The site on the osmotically inducible protein OsmC from Bdellovibrionota poses a mixed chemical problem. One loop presents proline and isoleucine, while a second loop and a nearby helix offer hydroxyls, backbone groups and charges of both signs. A binder has to cover the greasy patch without leaving the polar groups unpaired.

Target sequence: MKVKVLWKEKMFFSGEASGFAVPMDARSPIGSSSAPTPKELVALGLAGCTAMDVAALMKKHRQPVESMEVAVNVQTSEGRTPSVFQDIEVVFQAKGAVDKDKLVEAVHLSQTQYCGVSEMLANFCPVHYRVELNGEQVGKGEARFKKEAFK

The starting design, a 92-residue helical minibinder: SKGWSGAQKREFERQVQDIFRRMRAMKREMKAAGSSQEDINEFQGIVNDFVDDLVALAEVMSFKKKMALVAAVKAEMERLKQQFIAKARAAQ

The predicted pose of the binder on its target:
Amino acid sequence: MKVKVLWKEKMFFSGEASGFAVPMDARSPIGSSSAPTPKELVALGLAGCTAMDVAALMKKHRQPVESMEVAVNVQTSEGRTPSVFQDIEVVFQAKGAVDKDKLVEAVHLSQTQYCGVSEMLANFCPVHYRVELNGEQVGKGEARFKKEAFK
Amino acid sequence: SKGWSGAQKREFERQVQDIFRRMRAMKREMKAAGSSQEDINEFQGIVNDFVDDLVALAEVMSFKKKMALVAAVKAEMERLKQQFIAKARAAQ
């Protein structure tokens, strides 16, 4: 995997990944608030990675998901420079006539086996999740992956 | 680094600590006004990004310009606090 960012102006950068452009900026007044911040892109990477796992598993189990939203709520450190993620909550919200146990299992598998972005972040700070189906909380847990040595 | 005096560097560090002190006071105001913990965490994340960016830009610009940017960040923090408080009051 190769990615780069190109400085355009002020704090605005154009990211490039697999031939796609991804803008990023800093918040006003430091930047122009014209695109997500780099830390927001990390959180979106987590949300996207785990959402793709769950969507694939629900399709595999023929569950008729009408909609799915995955939100990531981050608590950052206080008084530290640079600031870092300190606690992460992942919120799955699905709608449809789906089996709640299959949805919760799909989220659990993503957060314990399939989501490499969650594994990287969970080795740094707590990653928790909760699962809502049709407006009702149907599950919760923590990302827990087998430890592997990094180089 | 070579563009700022030792006194200017110490003043910038004091300004960063003042931002953190203001953030803690503003978080208390938001909690008292009924802001959710999620909104308080979002506010803290925004302020942390401001400080990270101010530190990363340290000595890249003149000290006068940096202090003007610090003042603008403090003004934006106040605006954001009022926005979150208004949100909390509207939800009551």

All structures and binding effects here come from computation, not measurement. Substitutions are always in the binder, and each mutant is built on and compared with the incumbent, the best design so far.

The first mutant is M26F/F50W/D53Y. On the binder's second helix, F50 lies against target R27 through I30 and D53 touches target I30; M26, on the first helix, has no steady contact. In predicted binding, the mutant is an improvement over the starting design. W50 keeps the packing and adds hydrogen bonds to the backbone of target R27 and S28, while Y53 covers target M11, A26 and I30. F26 stays off the interface, and binder L57 loses target M11. An indole donor and an aromatic ring in place of a charge plausibly suit this loop, though neither is tested alone. All three substitutions carry forward.

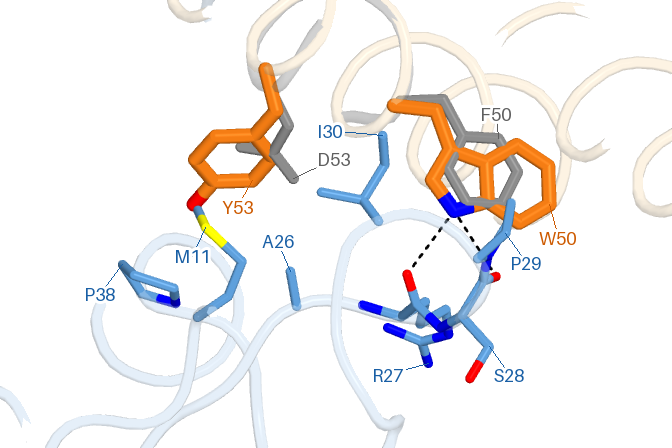
F50W and D53Y beside target M11, A26 and R27 through I30, with old side chains gray, new ones orange and target residues blue. In every panel, a dashed line is a polar contact in that particular model; the discussion ignores those that don't recur across predictions.

E38H/N48I/Y53W alters the second helix. E38 bonds to target N73 and R130, N48 hydrogen-bonds to target T76 and S77, and Y53 covers the nonpolar patch. The combination greatly weakens predicted binding. H38 only packs on target N73, I48 rests on target E78, and W53 misses target A26. The loss of several polar bonds together is a likely cause.

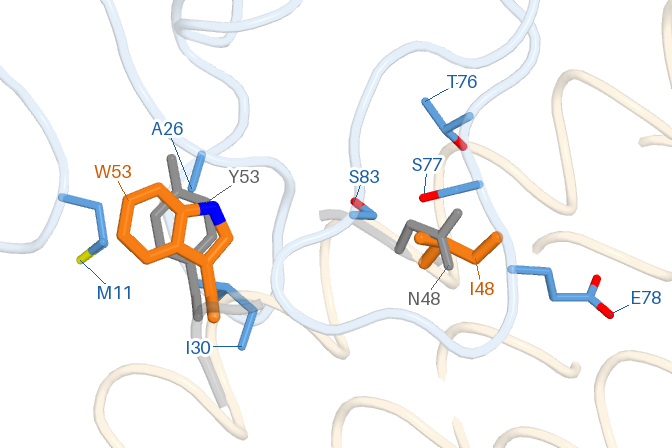
Y53W and N48I near target M11, A26, I30, T76 and S77.

In K27G/N41S/D52Y, the outgoing K27 pairs with target E78 and N41 touches target Q75. D52 forms a salt bridge with target K39 and hydrogen-bonds to both the side chain and backbone of target S83. The mutant's computed binding is judged far worse. No reliable bound structure emerges, so the cause is uncertain, but two salt bridges have lost their binder partners.

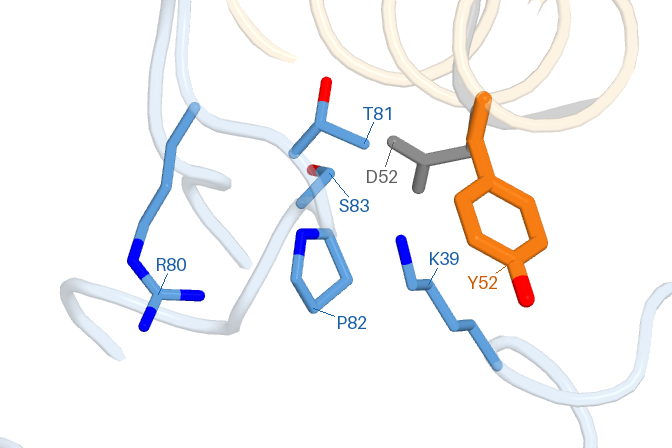
D52Y with target K39 and R80 through S83.

G45P/D52Y/L57Y replaces D52 along with G45, which grazes target T76, and L57, which has no steady contact. The binder is expected to bind far less tightly. Again the complex cannot be modelled with confidence. Besides losing the carboxylate, the second helix gains a proline that may distort it.

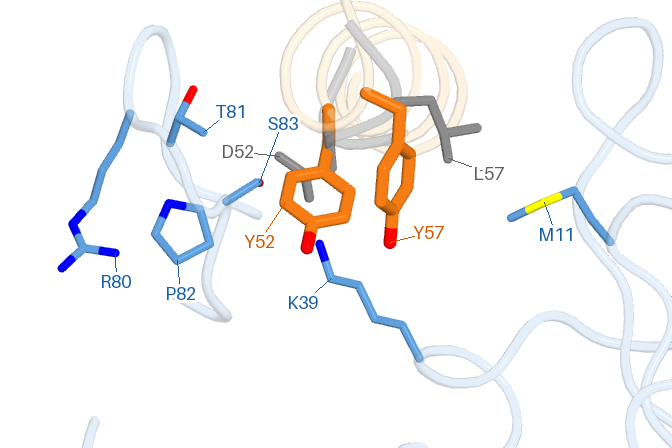
D52Y and L57Y with target M11, K39 and R80 through S83.

M30L/K66I/A72D changes two residues without steady target contacts, plus A72, which sits on the third helix against target P29. For predicted binding, this is a step up from the incumbent. D72 still touches target P29, and L30 and I66 remain off the interface, so the contacts do not explain the gain. This mutant becomes the incumbent.

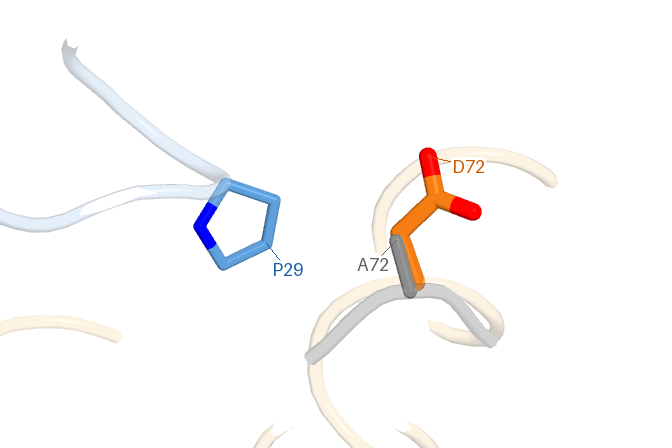
A72D beside target P29.

D52L/D72T/E76K replaces the partner of target K39 and two acidic residues that touch target P29. It sharply weakens modelled binding. No dependable pose results. Leucine is close to aspartate in size but can neither pair with lysine nor accept hydrogen bonds, which may matter, although three negative charges go at once.

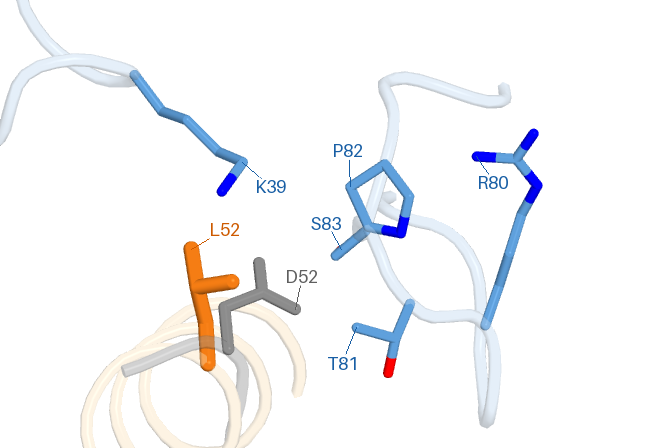
D52L with target K39 and R80 through S83.

F20N/N41S/E42Q concerns lighter contacts: F20 with target G79, N41 with target V74 and Q75, and E42, faintly, with target R27. Computed binding is judged about equivalent. N20 loses its contact, S41 and Q42 only brush their neighbors, and binder L57 picks up target I30. These positions seem to contribute little, and the incumbent stays.

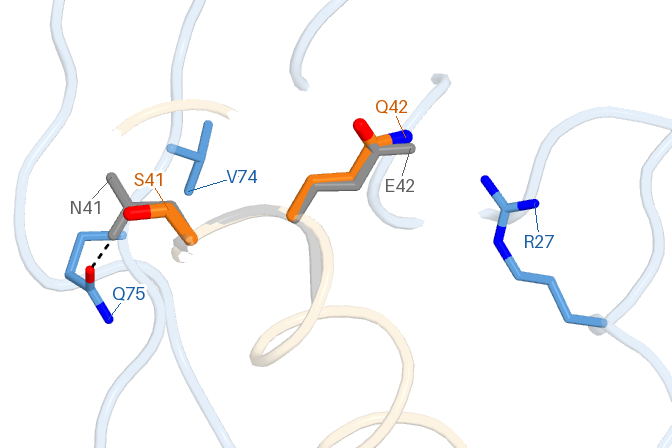
N41S and E42Q near target R27, V74 and Q75.

N48V/D49N/D72E replaces N48, bonded to target T76 and S77, D49, paired with target K39, and D72, against target P29. The binder is expected to bind about as tightly, so nothing carries forward. V48 packs on target T76 and S83, N49 loses the salt bridge, and E72 keeps its contact. The original bonds at 48 and 49 thus look dispensable here, perhaps because valine packs well and D52 remains to serve the lysine.

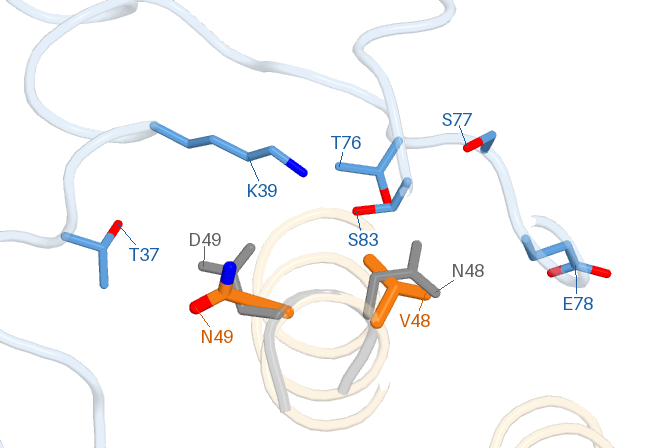
N48V and D49N near target K39, T76, S77 and S83.

In F20R/Q44G/E76P, F20 starts against target G79, Q44 bonds to the backbone of target T76 and S77, and E76 touches target P29. The predicted result is a step backward from the incumbent. R20 gains a hydrogen bond to target T81, but G44 loses both backbone bonds and P76 leaves the interface. Glycine and proline may also unsettle their helices.

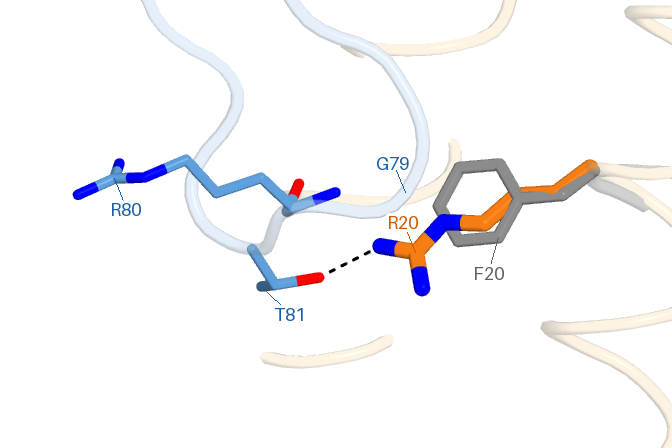
F20R beside target G79, R80 and T81.

N41D/W50F/K65E alters N41, on target V74 and Q75, and the noncontacting K65, and reverts W50, which bonds to the target loop's backbone. It weakens predicted binding. F50 still packs along target R27 through I30 but donates no hydrogen bond, and D41 keeps only target Q75. This fits a role for the indole NH without isolating it.

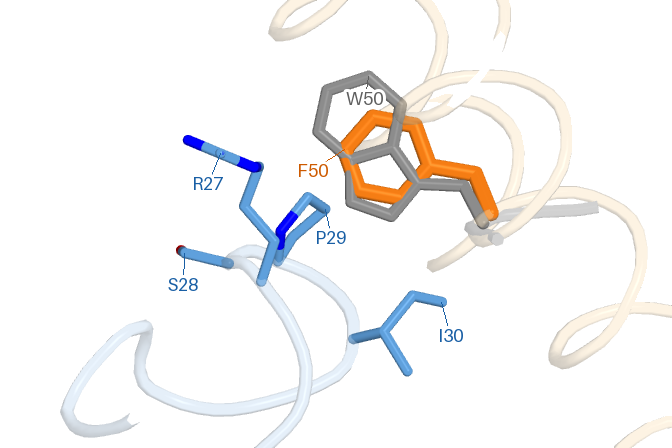
W50F against target R27 through I30.

E38K/N41K/E76D changes E38, now packed on target N73 near the like-charged target E89, along with N41 on the target's strand and E76 on target P29. Its modelled binding is judged worse. K38 forms no salt bridge with target E89, K41 touches only target Q75, and D76 keeps its contact. The small losses, including binder V73's contact with target I30, give no clear explanation.

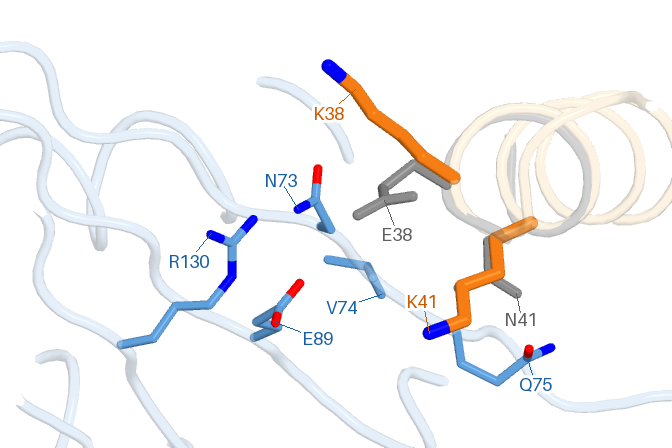
E38K and N41K near target N73, V74, Q75, E89 and R130.

F20K/D49E/W50Y replaces the residues that meet target G79, K39 and the R27 through I30 loop, respectively. The binder is expected to bind less tightly. Y50 bonds to the backbone of target S28 but not R27, E49 fails to keep the salt bridge, and K20 makes only glancing contact. Since other mutants tolerate losses at 20 and 49, the missing tryptophan is the likelier cause.

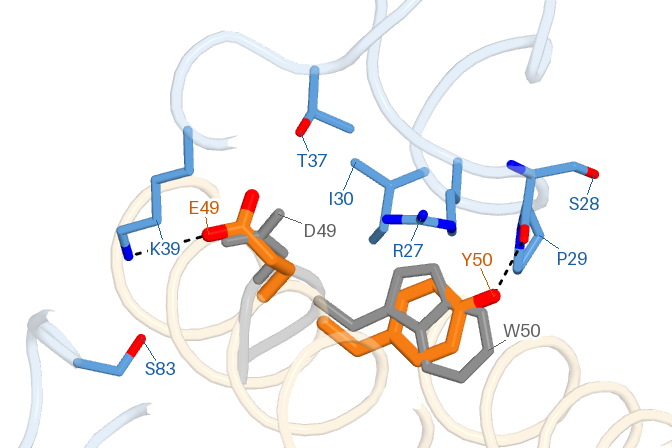
W50Y and D49E near target R27 through I30 and K39.

K27Y/Q44T/L69R takes out K27, paired with target E78, Q44, bonded to the target's backbone, and L69, on target P29 and I30. In predicted binding it falls behind the incumbent. Y27 and R69 make no steady contact, and T44 just grazes target T76. Threonine is probably too short to stand in for glutamine, and arginine poorly suits a nonpolar patch.

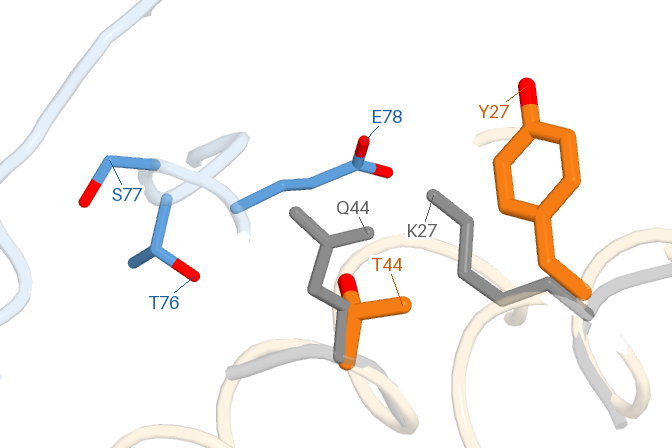
Q44T and K27Y near target T76, S77 and E78.

K27N/E42W/D52Y replaces the partners of target E78 and K39, and E42 at the edge of target R27. It greatly weakens computed binding. W42 packs on target R27, but N27 makes no steady contact, and Y52 rests on target T81 with none of the aspartate's bonds. The added packing apparently cannot repay the lost polar pairs.

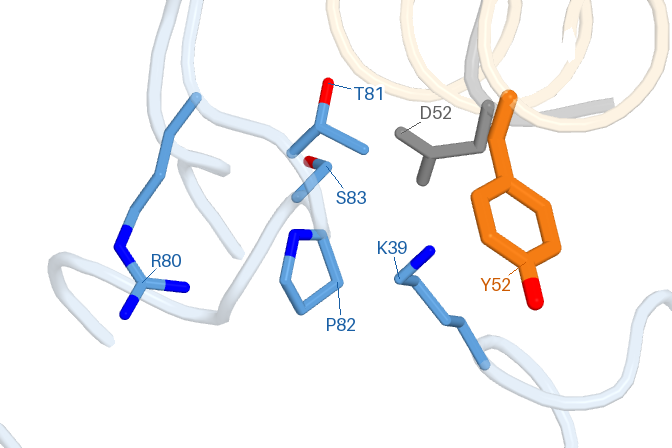
D52Y beside target K39, T81, P82 and S83.

In L54M/V73T/E76K, L54 starts on target I30, V73 on target P29 and I30, and E76 on target P29. Predicted binding is judged far worse. K76 gains a hydrogen bond to target S28, yet M54 and T73 scarcely reach the patch. Looser nonpolar packing is a plausible cause, though the charge reversal may contribute.

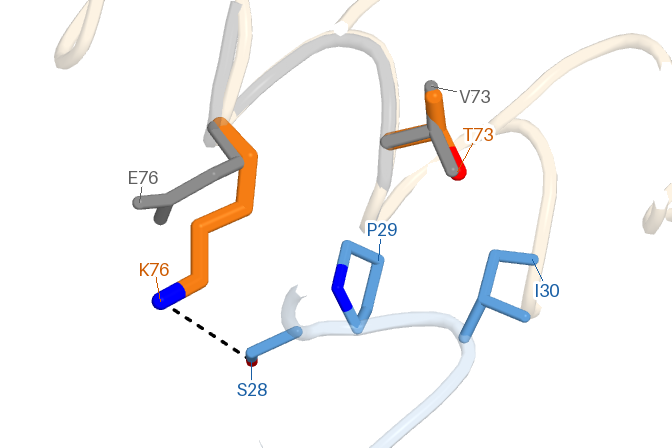
E76K and V73T near target S28, P29 and I30.

R24K/N41H/D52I changes R24, salt-bridged to target E78, N41, on target V74 and Q75, and D52, bonded to target K39 and S83. The binder is expected to bind far less tightly. K24 loses its contact, H41 keeps only target Q75, and I52 merely packs on target S83. Binder Q44 and N48 each lose a hydrogen bond too, suggesting that the disruption spreads along the helix.

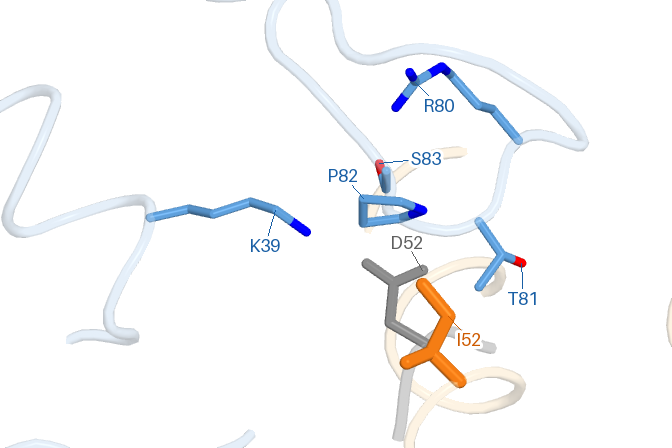
D52I with target K39 and R80 through S83.

The best design overall carries M26F/M30L/F50W/D53Y/K66I/A72D. It has a confidently modelled interface and is predicted to bind far better than the start.

Its sequence: SKGWSGAQKREFERQVQDIFRRMRAFKRELKAAGSSQEDINEFQGIVNDWVDYLVALAEVMSFKKIMALVADVKAEMERLKQQFIAKARAAQ

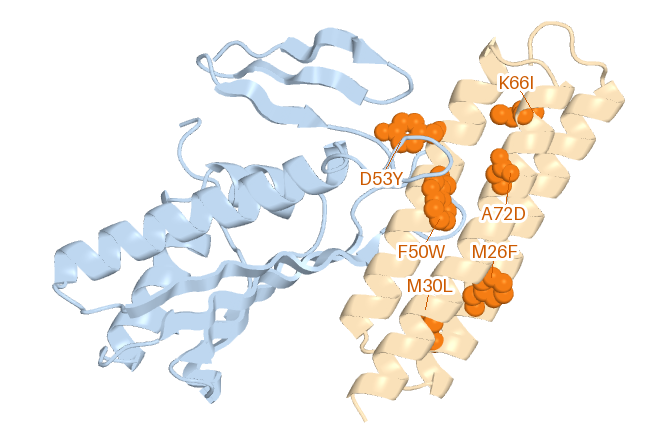
The final complex, with the target pale blue, the binder pale orange and side chains that differ from the start as orange spheres.

The predictions favor a binder that grips both target loops. At the nonpolar patch, they favor tryptophan at binder position 50 to pack and donate hydrogen bonds, tyrosine at 53 to cover target M11, A26 and I30, and aliphatic side chains at 54, 69 and 73. On the polar side, they favor aspartate at 52 for target K39 and S83, glutamine at 44 for the target's backbone, and R24 and K27 for target E78. Every mutant lacking D52 is predicted to be far worse, although each has other substitutions too.

Binder positions 20, 41, 42, 48, 49 and 72 each accept at least one alternative with little predicted change. The predictions argue against hydrophobic or aromatic residues at 52, shorter side chains at 44, polar replacements at 69 and 73, lysine at 76 and prolines within the helices, all inferred from combined substitutions.